The target is a DUF2188 domain-containing protein from Gammaproteobacteria.

Its sequence: MSPASTSPSLTPGEARTECVGYLALIWVGTRLPLKVLTSAAGHYIGTIDNEGPVSRESIEYFPSDEAATHALATGAWTQRLHP

Our starting minibinder: ENPKRYRITFKALDKNGNYYHLGPPAIATSVKEIKELIEEAFKLAKEKGAKGLEFKLINASEEELKEIEKYFKELYEKYLR

In silico complex, binder last:
Amino acid sequence: MSPASTSPSLTPGEARTECVGYLALIWVGTRLPLKVLTSAAGHYIGTIDNEGPVSRESIEYFPSDEAATHALATGAWTQRLHP
Amino acid sequence: ENPKRYRITFKALDKNGNYYHLGPPAIATSVKEIKELIEEAFKLAKEKGAKGLEFKLINASEEELKEIEKYFKELYEKYLR
């Protein structure tokens, strides 16, 4: 666990509880809701704004939209701590 | 002090003329790292048989963007010409 390696903001756990992207917040400075996103690398849990995807928050890639949606809903995914 | 933080995304062009996100967005802290991400994107795009590649870069200065665009064009000719 890496407490406060950046500016005062949410911890990874607090971000997860609020369903916002931890990396988007601390690295980009934007509070964005977690969503399932898709790329050629696979489905992942990330964040997106009006200019496009902002961050990948999950370490895992998921094989389908349904798998990623289930993981997001149940918390069965691992928060990336570094971009 | 926090390093400068760039954001880069890539879209590839498939054989049917549709763009798709090649991978998730990446956050970078240097132009060197951006160039590494660009070459990785070209390798993946070539592996996937993409007909084209584009990038979108946030938080780069005009001078940095010109340098990155030059490198991107060079790699485009190398990987996707």

Every structure and binding outcome here is a model's prediction, and none has been measured in an assay.

## Step 1

We begin with I27L, on a binder strand where Ile27 rests against the target's Trp27, Val28 and Pro83. Per the model, binding moves upward, so this becomes our template, the design we build on. Leucine keeps Trp27 and Pro83 but releases Val28, while the binder's Thr29 reaches Trp27. Branching farther from the backbone may suit this hydrophobic patch.

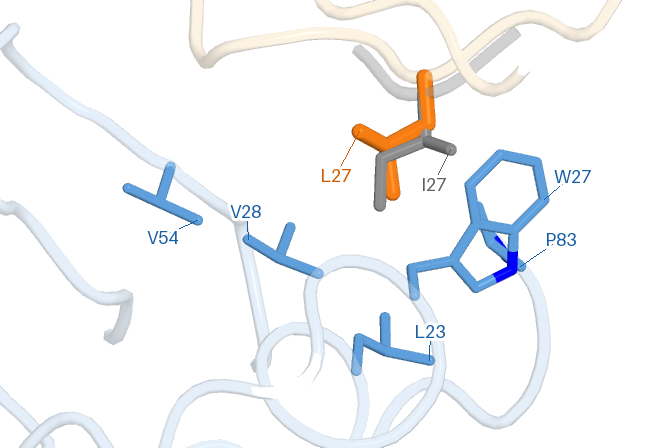
I27L beside Trp27, Val28 and Pro83, with the old side chain gray, the new one orange and target residues blue. Each close-up shows one of several predicted models, with close polar atoms joined by dashes; the description keeps to bonds found in a majority of the models.

## Step 2

Now take R5M/L22S. In the binder's loops, Arg5 lies against the target's Trp27 and hydrogen-bonds to the backbone of Ile26 and Trp27, while Leu22 grazes Ser39, Ala40 and Ala41. The modelled binder now binds far less readily, and the template stays. Methionine still meets Trp27 but cannot donate those bonds, a plausible cost. Ser22 remains peripheral, and the binder's Thr29 and Lys48 lose their contacts.

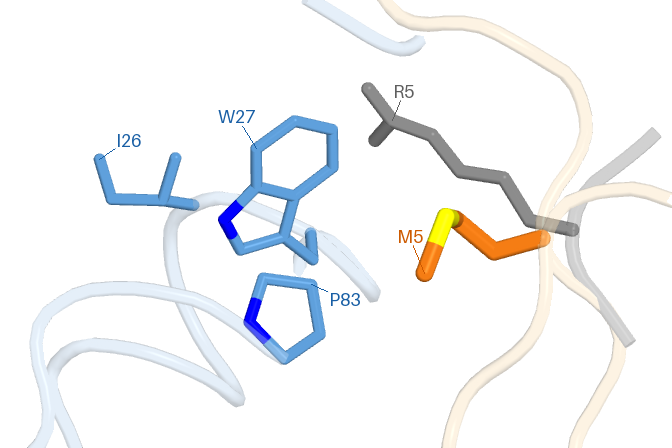
R5M near the target's Ile26 and Trp27.

## Step 3

N2K/L27I changes Asn2, which has no lasting target contact, and reverses our leucine beside the target's Trp27 and Pro83. Once both are introduced, the predicted interaction weakens, so we drop them. Lys2 finds no partner, and isoleucine regains the target's Val28. As in step 1, touching more residues need not mean fitting better.

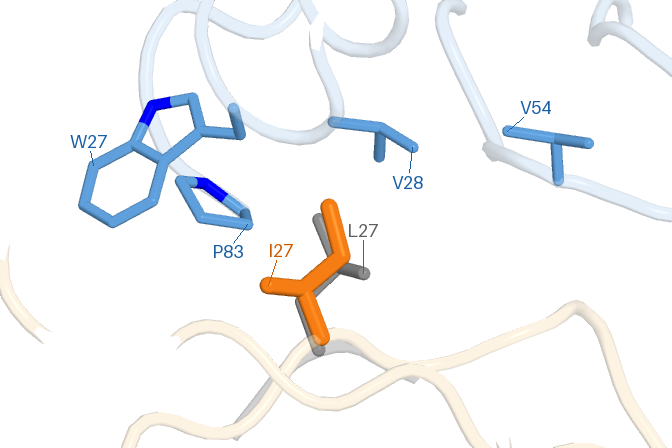
L27I among the target's Trp27, Val28 and Pro83.

## Step 4

Next is P24S/K56D. The binder's loop residue Pro24 nestles against the target's Tyr44, Arg56 and Tyr61, and its Lys56 hydrogen-bonds to the target's Glu51 backbone. Compared with the template, the pair is predicted to reduce affinity sharply. Serine gains hydrogen bonds to Arg56 and Tyr61, but Asp56 disengages and the binder's Lys48 leaves Ala40. Losing a rigid ring could be responsible, as could placing an acid near a glutamate.

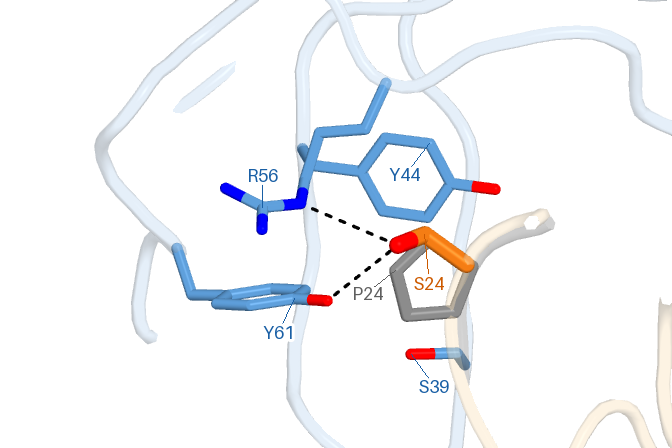
P24S facing the target's Tyr44, Arg56 and Tyr61.

## Step 5

With G23S/I58E, we change a loop glycine brushing the target's Ser39 and a strand isoleucine brushing its Glu51. Modelled binding moves downward, and the template holds. Ser23 adds only a glancing contact with Ala41. Glu58 sits near Glu51, and the binder's Lys56 loses its bond there, so charge repulsion is a likely contributor.

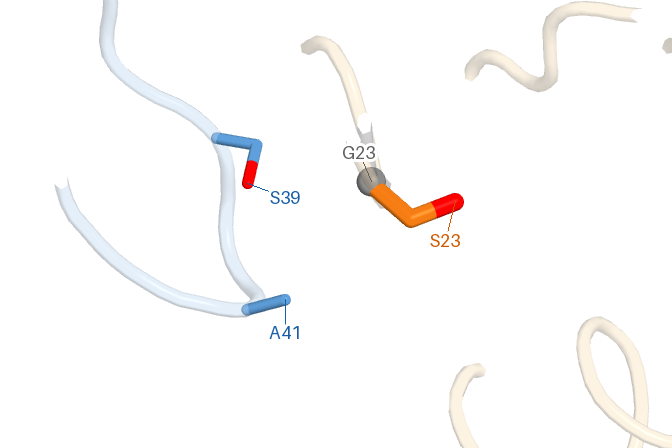
G23S beside the target's Ser39 and Ala41.

## Step 6

Consider R7K/L22Q. The binder's Arg7, on the first strand, leans on the target's Val54, and Leu22 skims Ser39 through Ala41. This variant is expected to bind much less readily and is set aside. The model cannot place it reliably, so there are no contacts to explain the loss.

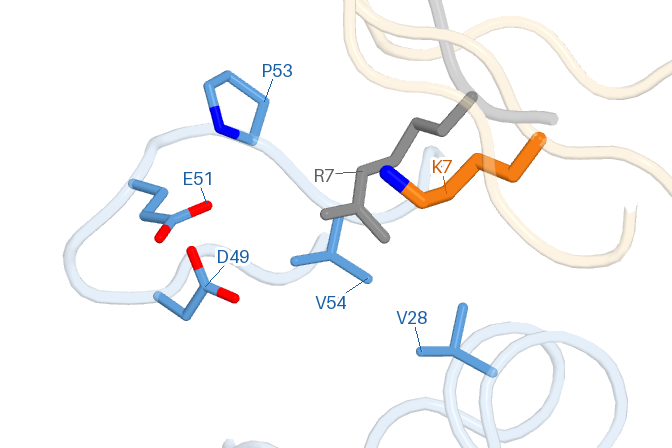
R7K with the target's Asp49, Glu51 and Val54.

## Step 7

L22E/P24F replaces that same leucine and the proline against the target's Tyr44, Arg56 and Tyr61. With both in place, the computed interaction weakens greatly, and we keep the template. Again the placement is uncertain. Phenylalanine lacks proline's backbone constraint, but either mutation could be responsible.

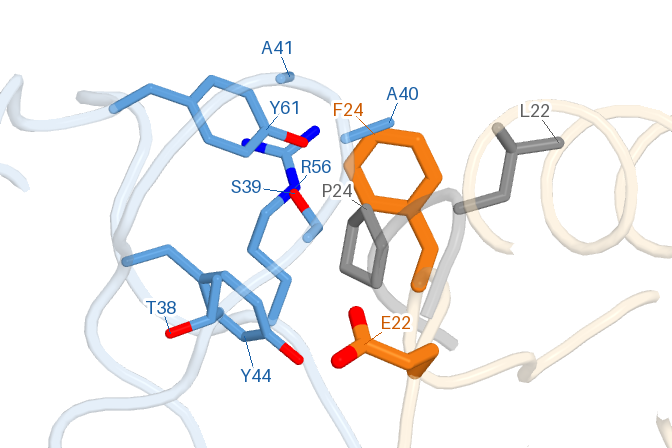
L22E/P24F near the target's Ala40, Tyr44, Arg56 and Tyr61.

## Step 8

H21Q comes alone. On the binder's second strand, His21 contacts the target's Ser39 and Pro53 and shares a backbone hydrogen bond with Ala40. The mutation is predicted to reduce affinity substantially, so histidine stays. Glutamine keeps all those contacts, though the binder's Lys48 leaves Ala40. Perhaps a flat ring fits against Pro53 better than a flexible amide.

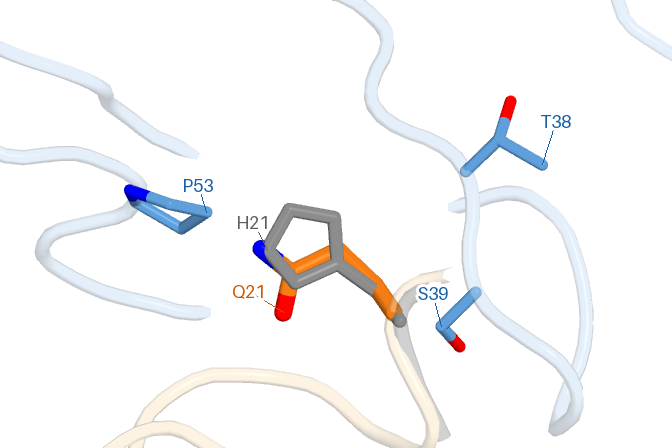
H21Q beside the target's Ser39 and Pro53.

## Step 9

H21Y/A28V changes that histidine along with the binder's Ala28, which only skirts the target's Trp27. Per the model, binding rises, and both mutations enter the template. Each residue keeps its predecessor's contacts, so these do not explain the gain. Tyrosine fits our ring hypothesis, but valine may also contribute.

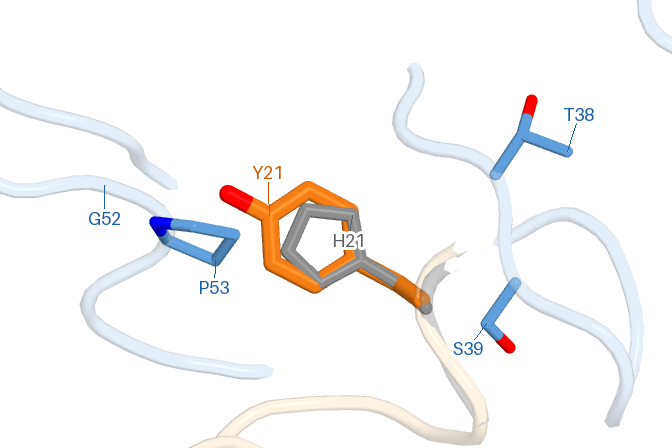
H21Y with the target's Ser39, Gly52 and Pro53.

## Step 10

Now for L22Y/V28W, at two binder residues lightly touching the target, around Ala40 and Trp27 respectively. The modelled binder binds far less readily, and neither is kept. Tyr22 settles on Ala40, while the new tryptophan meets the target's Trp27, Val28 and Pro83 and bonds to the Trp27 backbone. However, the binder's Arg5 loses both backbone bonds and its Tyr20 leaves Ala40. The bulky newcomers seem to displace established contacts.

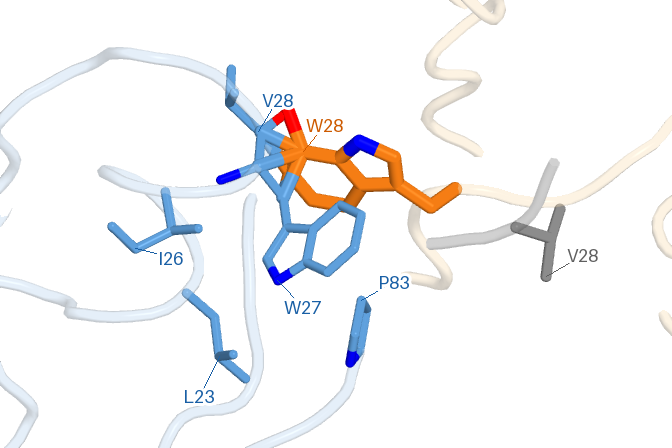
V28W among the target's Ile26, Trp27, Val28 and Pro83.

## Step 11

L22P isolates the leucine at the edge of the target's Ser39 through Ala41. Once proline is introduced, the predicted interaction weakens, so leucine remains. Proline gains a backbone hydrogen bond with Ala41, but the binder's Lys48 loses Ala40. Leucine may help shape this loop despite touching the target so little.

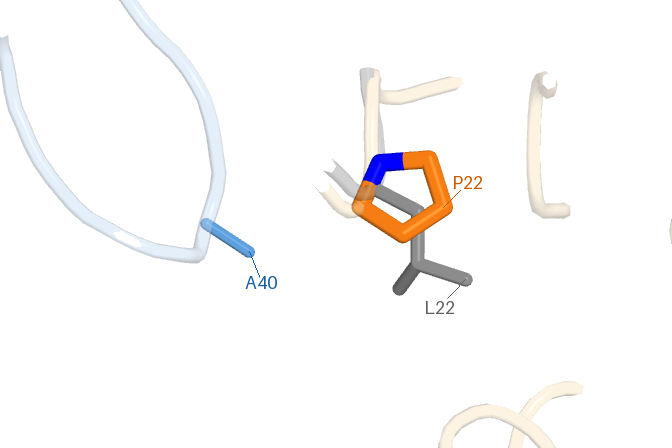
L22P next to the target's Ala40.

## Step 12

In T9I/I58F, the binder's Thr9 grazes the target's Pro53, and Ile58 grazes Glu51. The pair is predicted to leave affinity about the same, and the template is unchanged. Ile9 sits against Gly52 and Pro53, and Phe58 against Glu51. The binder's Arg7 gains a bond to the Pro53 backbone but loses a salt bridge to Asp49, so the effects may cancel.

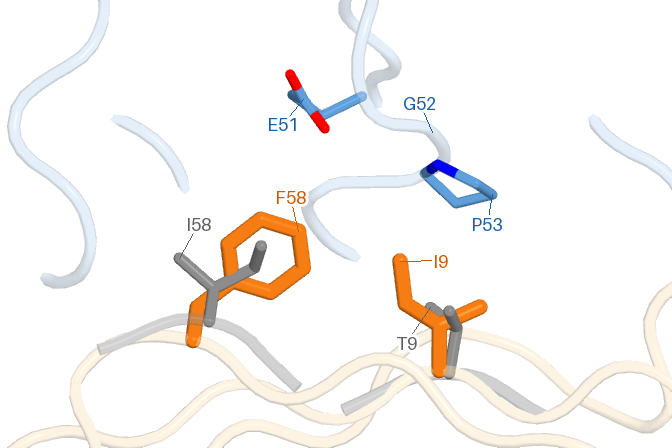
T9I/I58F along the target's Glu51, Gly52 and Pro53.

## Step 13

L22P/I34V revisits the leucine near the target's Ala40 and changes a binder helix residue with no stable target contact. Modelled binding moves steeply downward, and we discard both. The contact changes repeat step 11, with Val34 touching nothing on the target. The larger loss suggests an added cost from I34V, perhaps within the binder's fold.

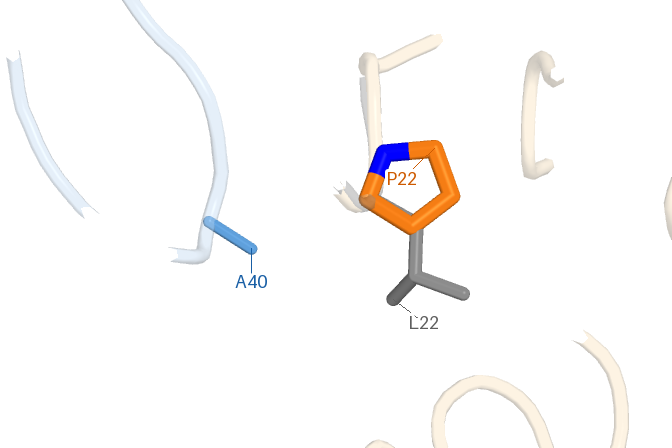
L22P beside the target's Ala40.

## Step 14

P24S/L27R replaces the proline at the target's Tyr44, Arg56 and Tyr61 and the leucine at its Trp27 and Pro83. The binder is expected to bind much less readily, so the template stands. Serine again bonds to Arg56 and Tyr61. Arg27 keeps only Trp27, and the binder's Arg5 loses its hold on Ile26 and Trp27. Charge probably suits this hydrophobic patch poorly, though losing proline may matter too.

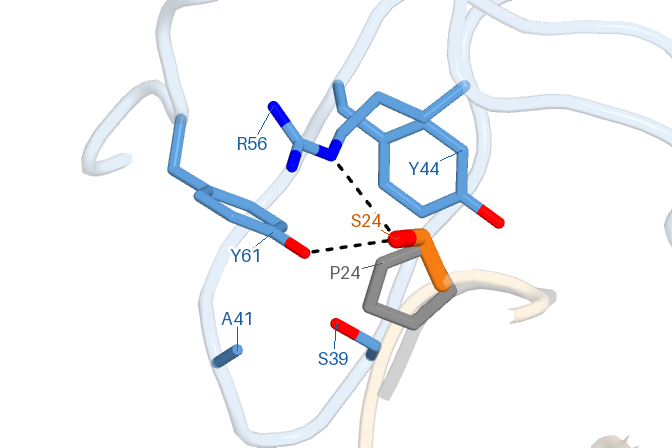
P24S near the target's Tyr44, Arg56 and Tyr61.

## Step 15

T9I/L44N pairs the threonine skimming the target's Pro53 with a binder helix leucine lacking any lasting target contact. With these introduced, the predicted interaction strengthens, giving a new template. Ile9 again covers Gly52 and Pro53, and the binder's Arg7 bonds to both backbones, this time keeping its salt bridge. That looks helpful, though Asn44, still off the interface, could act indirectly.

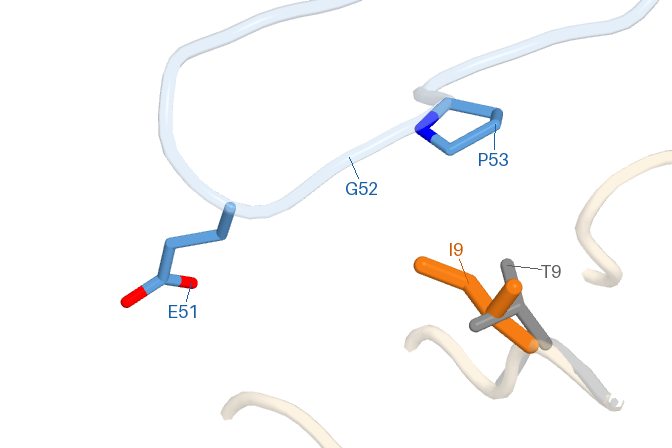
T9I against the target's Gly52 and Pro53.

## Step 16

R5K/L37N changes the arginine holding the target's Ile26 and Trp27, plus a binder helix leucine with no regular target partner. The pair is predicted to enhance affinity, and we carry it forward. Lys5 keeps the Ile26 bond and rests on Trp27, whose hydrogen bond now involves the binder's Tyr6 backbone. Leu27 also reaches the target's Ser55. Unlike methionine, lysine remains a donor, which may matter, but we cannot separate it from Asn37, which stays off the target.

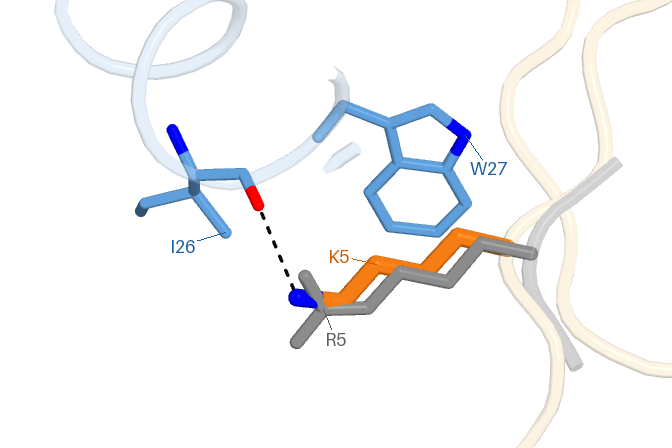
R5K beside the target's Ile26 and Trp27.

## Step 17

Take Y20I/P24K, where the binder's Tyr20 lies on the target's Ala40, and Pro24 on Tyr44, Arg56 and Tyr61. Per the model, binding drops sharply, and the template stays. No reliable arrangement emerges, so the cause is open, although every variant lacking Pro24 has fared much worse.

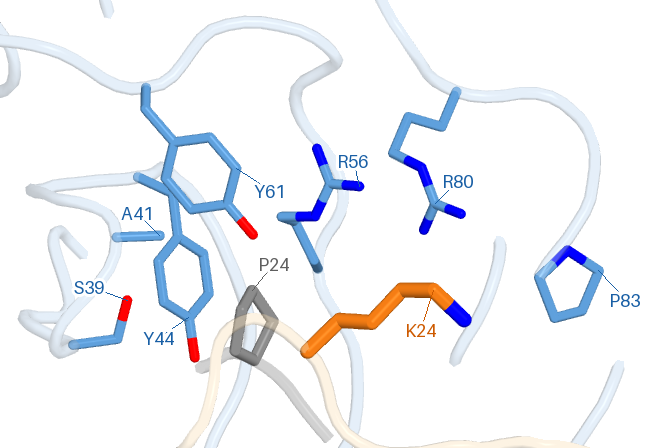
P24K facing the target's Tyr44, Arg56 and Tyr61.

## What this target wants

Our best design comes from step 16 and carries R5K/T9I/H21Y/I27L/A28V/L37N/L44N. It is predicted to bind far better than the start, with a confidently modelled interface.

Its sequence: ENPKKYRIIFKALDKNGNYYYLGPPALVTSVKEIKENIEEAFKNAKEKGAKGLEFKLINASEEELKEIEKYFKELYEKYLR

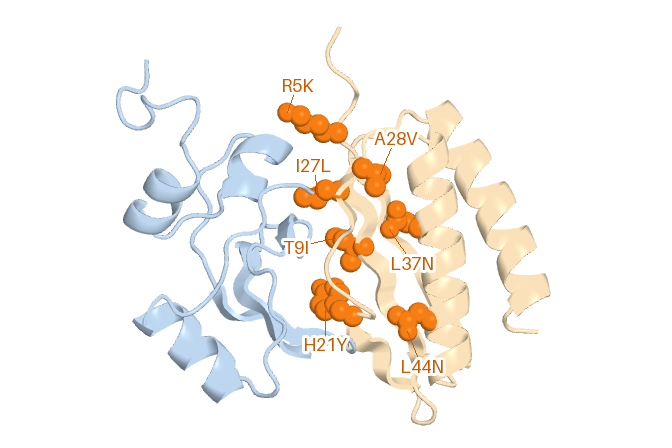
The whole final complex, with the target pale blue, the binder pale orange and side chains that differ from the start as orange spheres.

Around the target's Ile26, Trp27 and Pro83, the predictions favor leucine at binder position 27 and a long hydrogen-bond donor at 5. Along the target's Asp49 to Val54, they favor Arg7 and Lys56 for polar contacts, with Ile9 and an aromatic ring at 21 against Pro53. The binder's Tyr20 and Lys48 hold the target's Ala40, Pro24 meets Tyr44, Arg56 and Tyr61, and Pro25 lies along Pro53 to Ser55.

The predictions argue against acids near the target's Glu51, charge at binder position 27, tryptophan at 28, and replacing Leu22 or Pro24. Most of that evidence comes from paired mutations, so individual assignments remain tentative. Above all, they favor adding contacts while preserving those already there.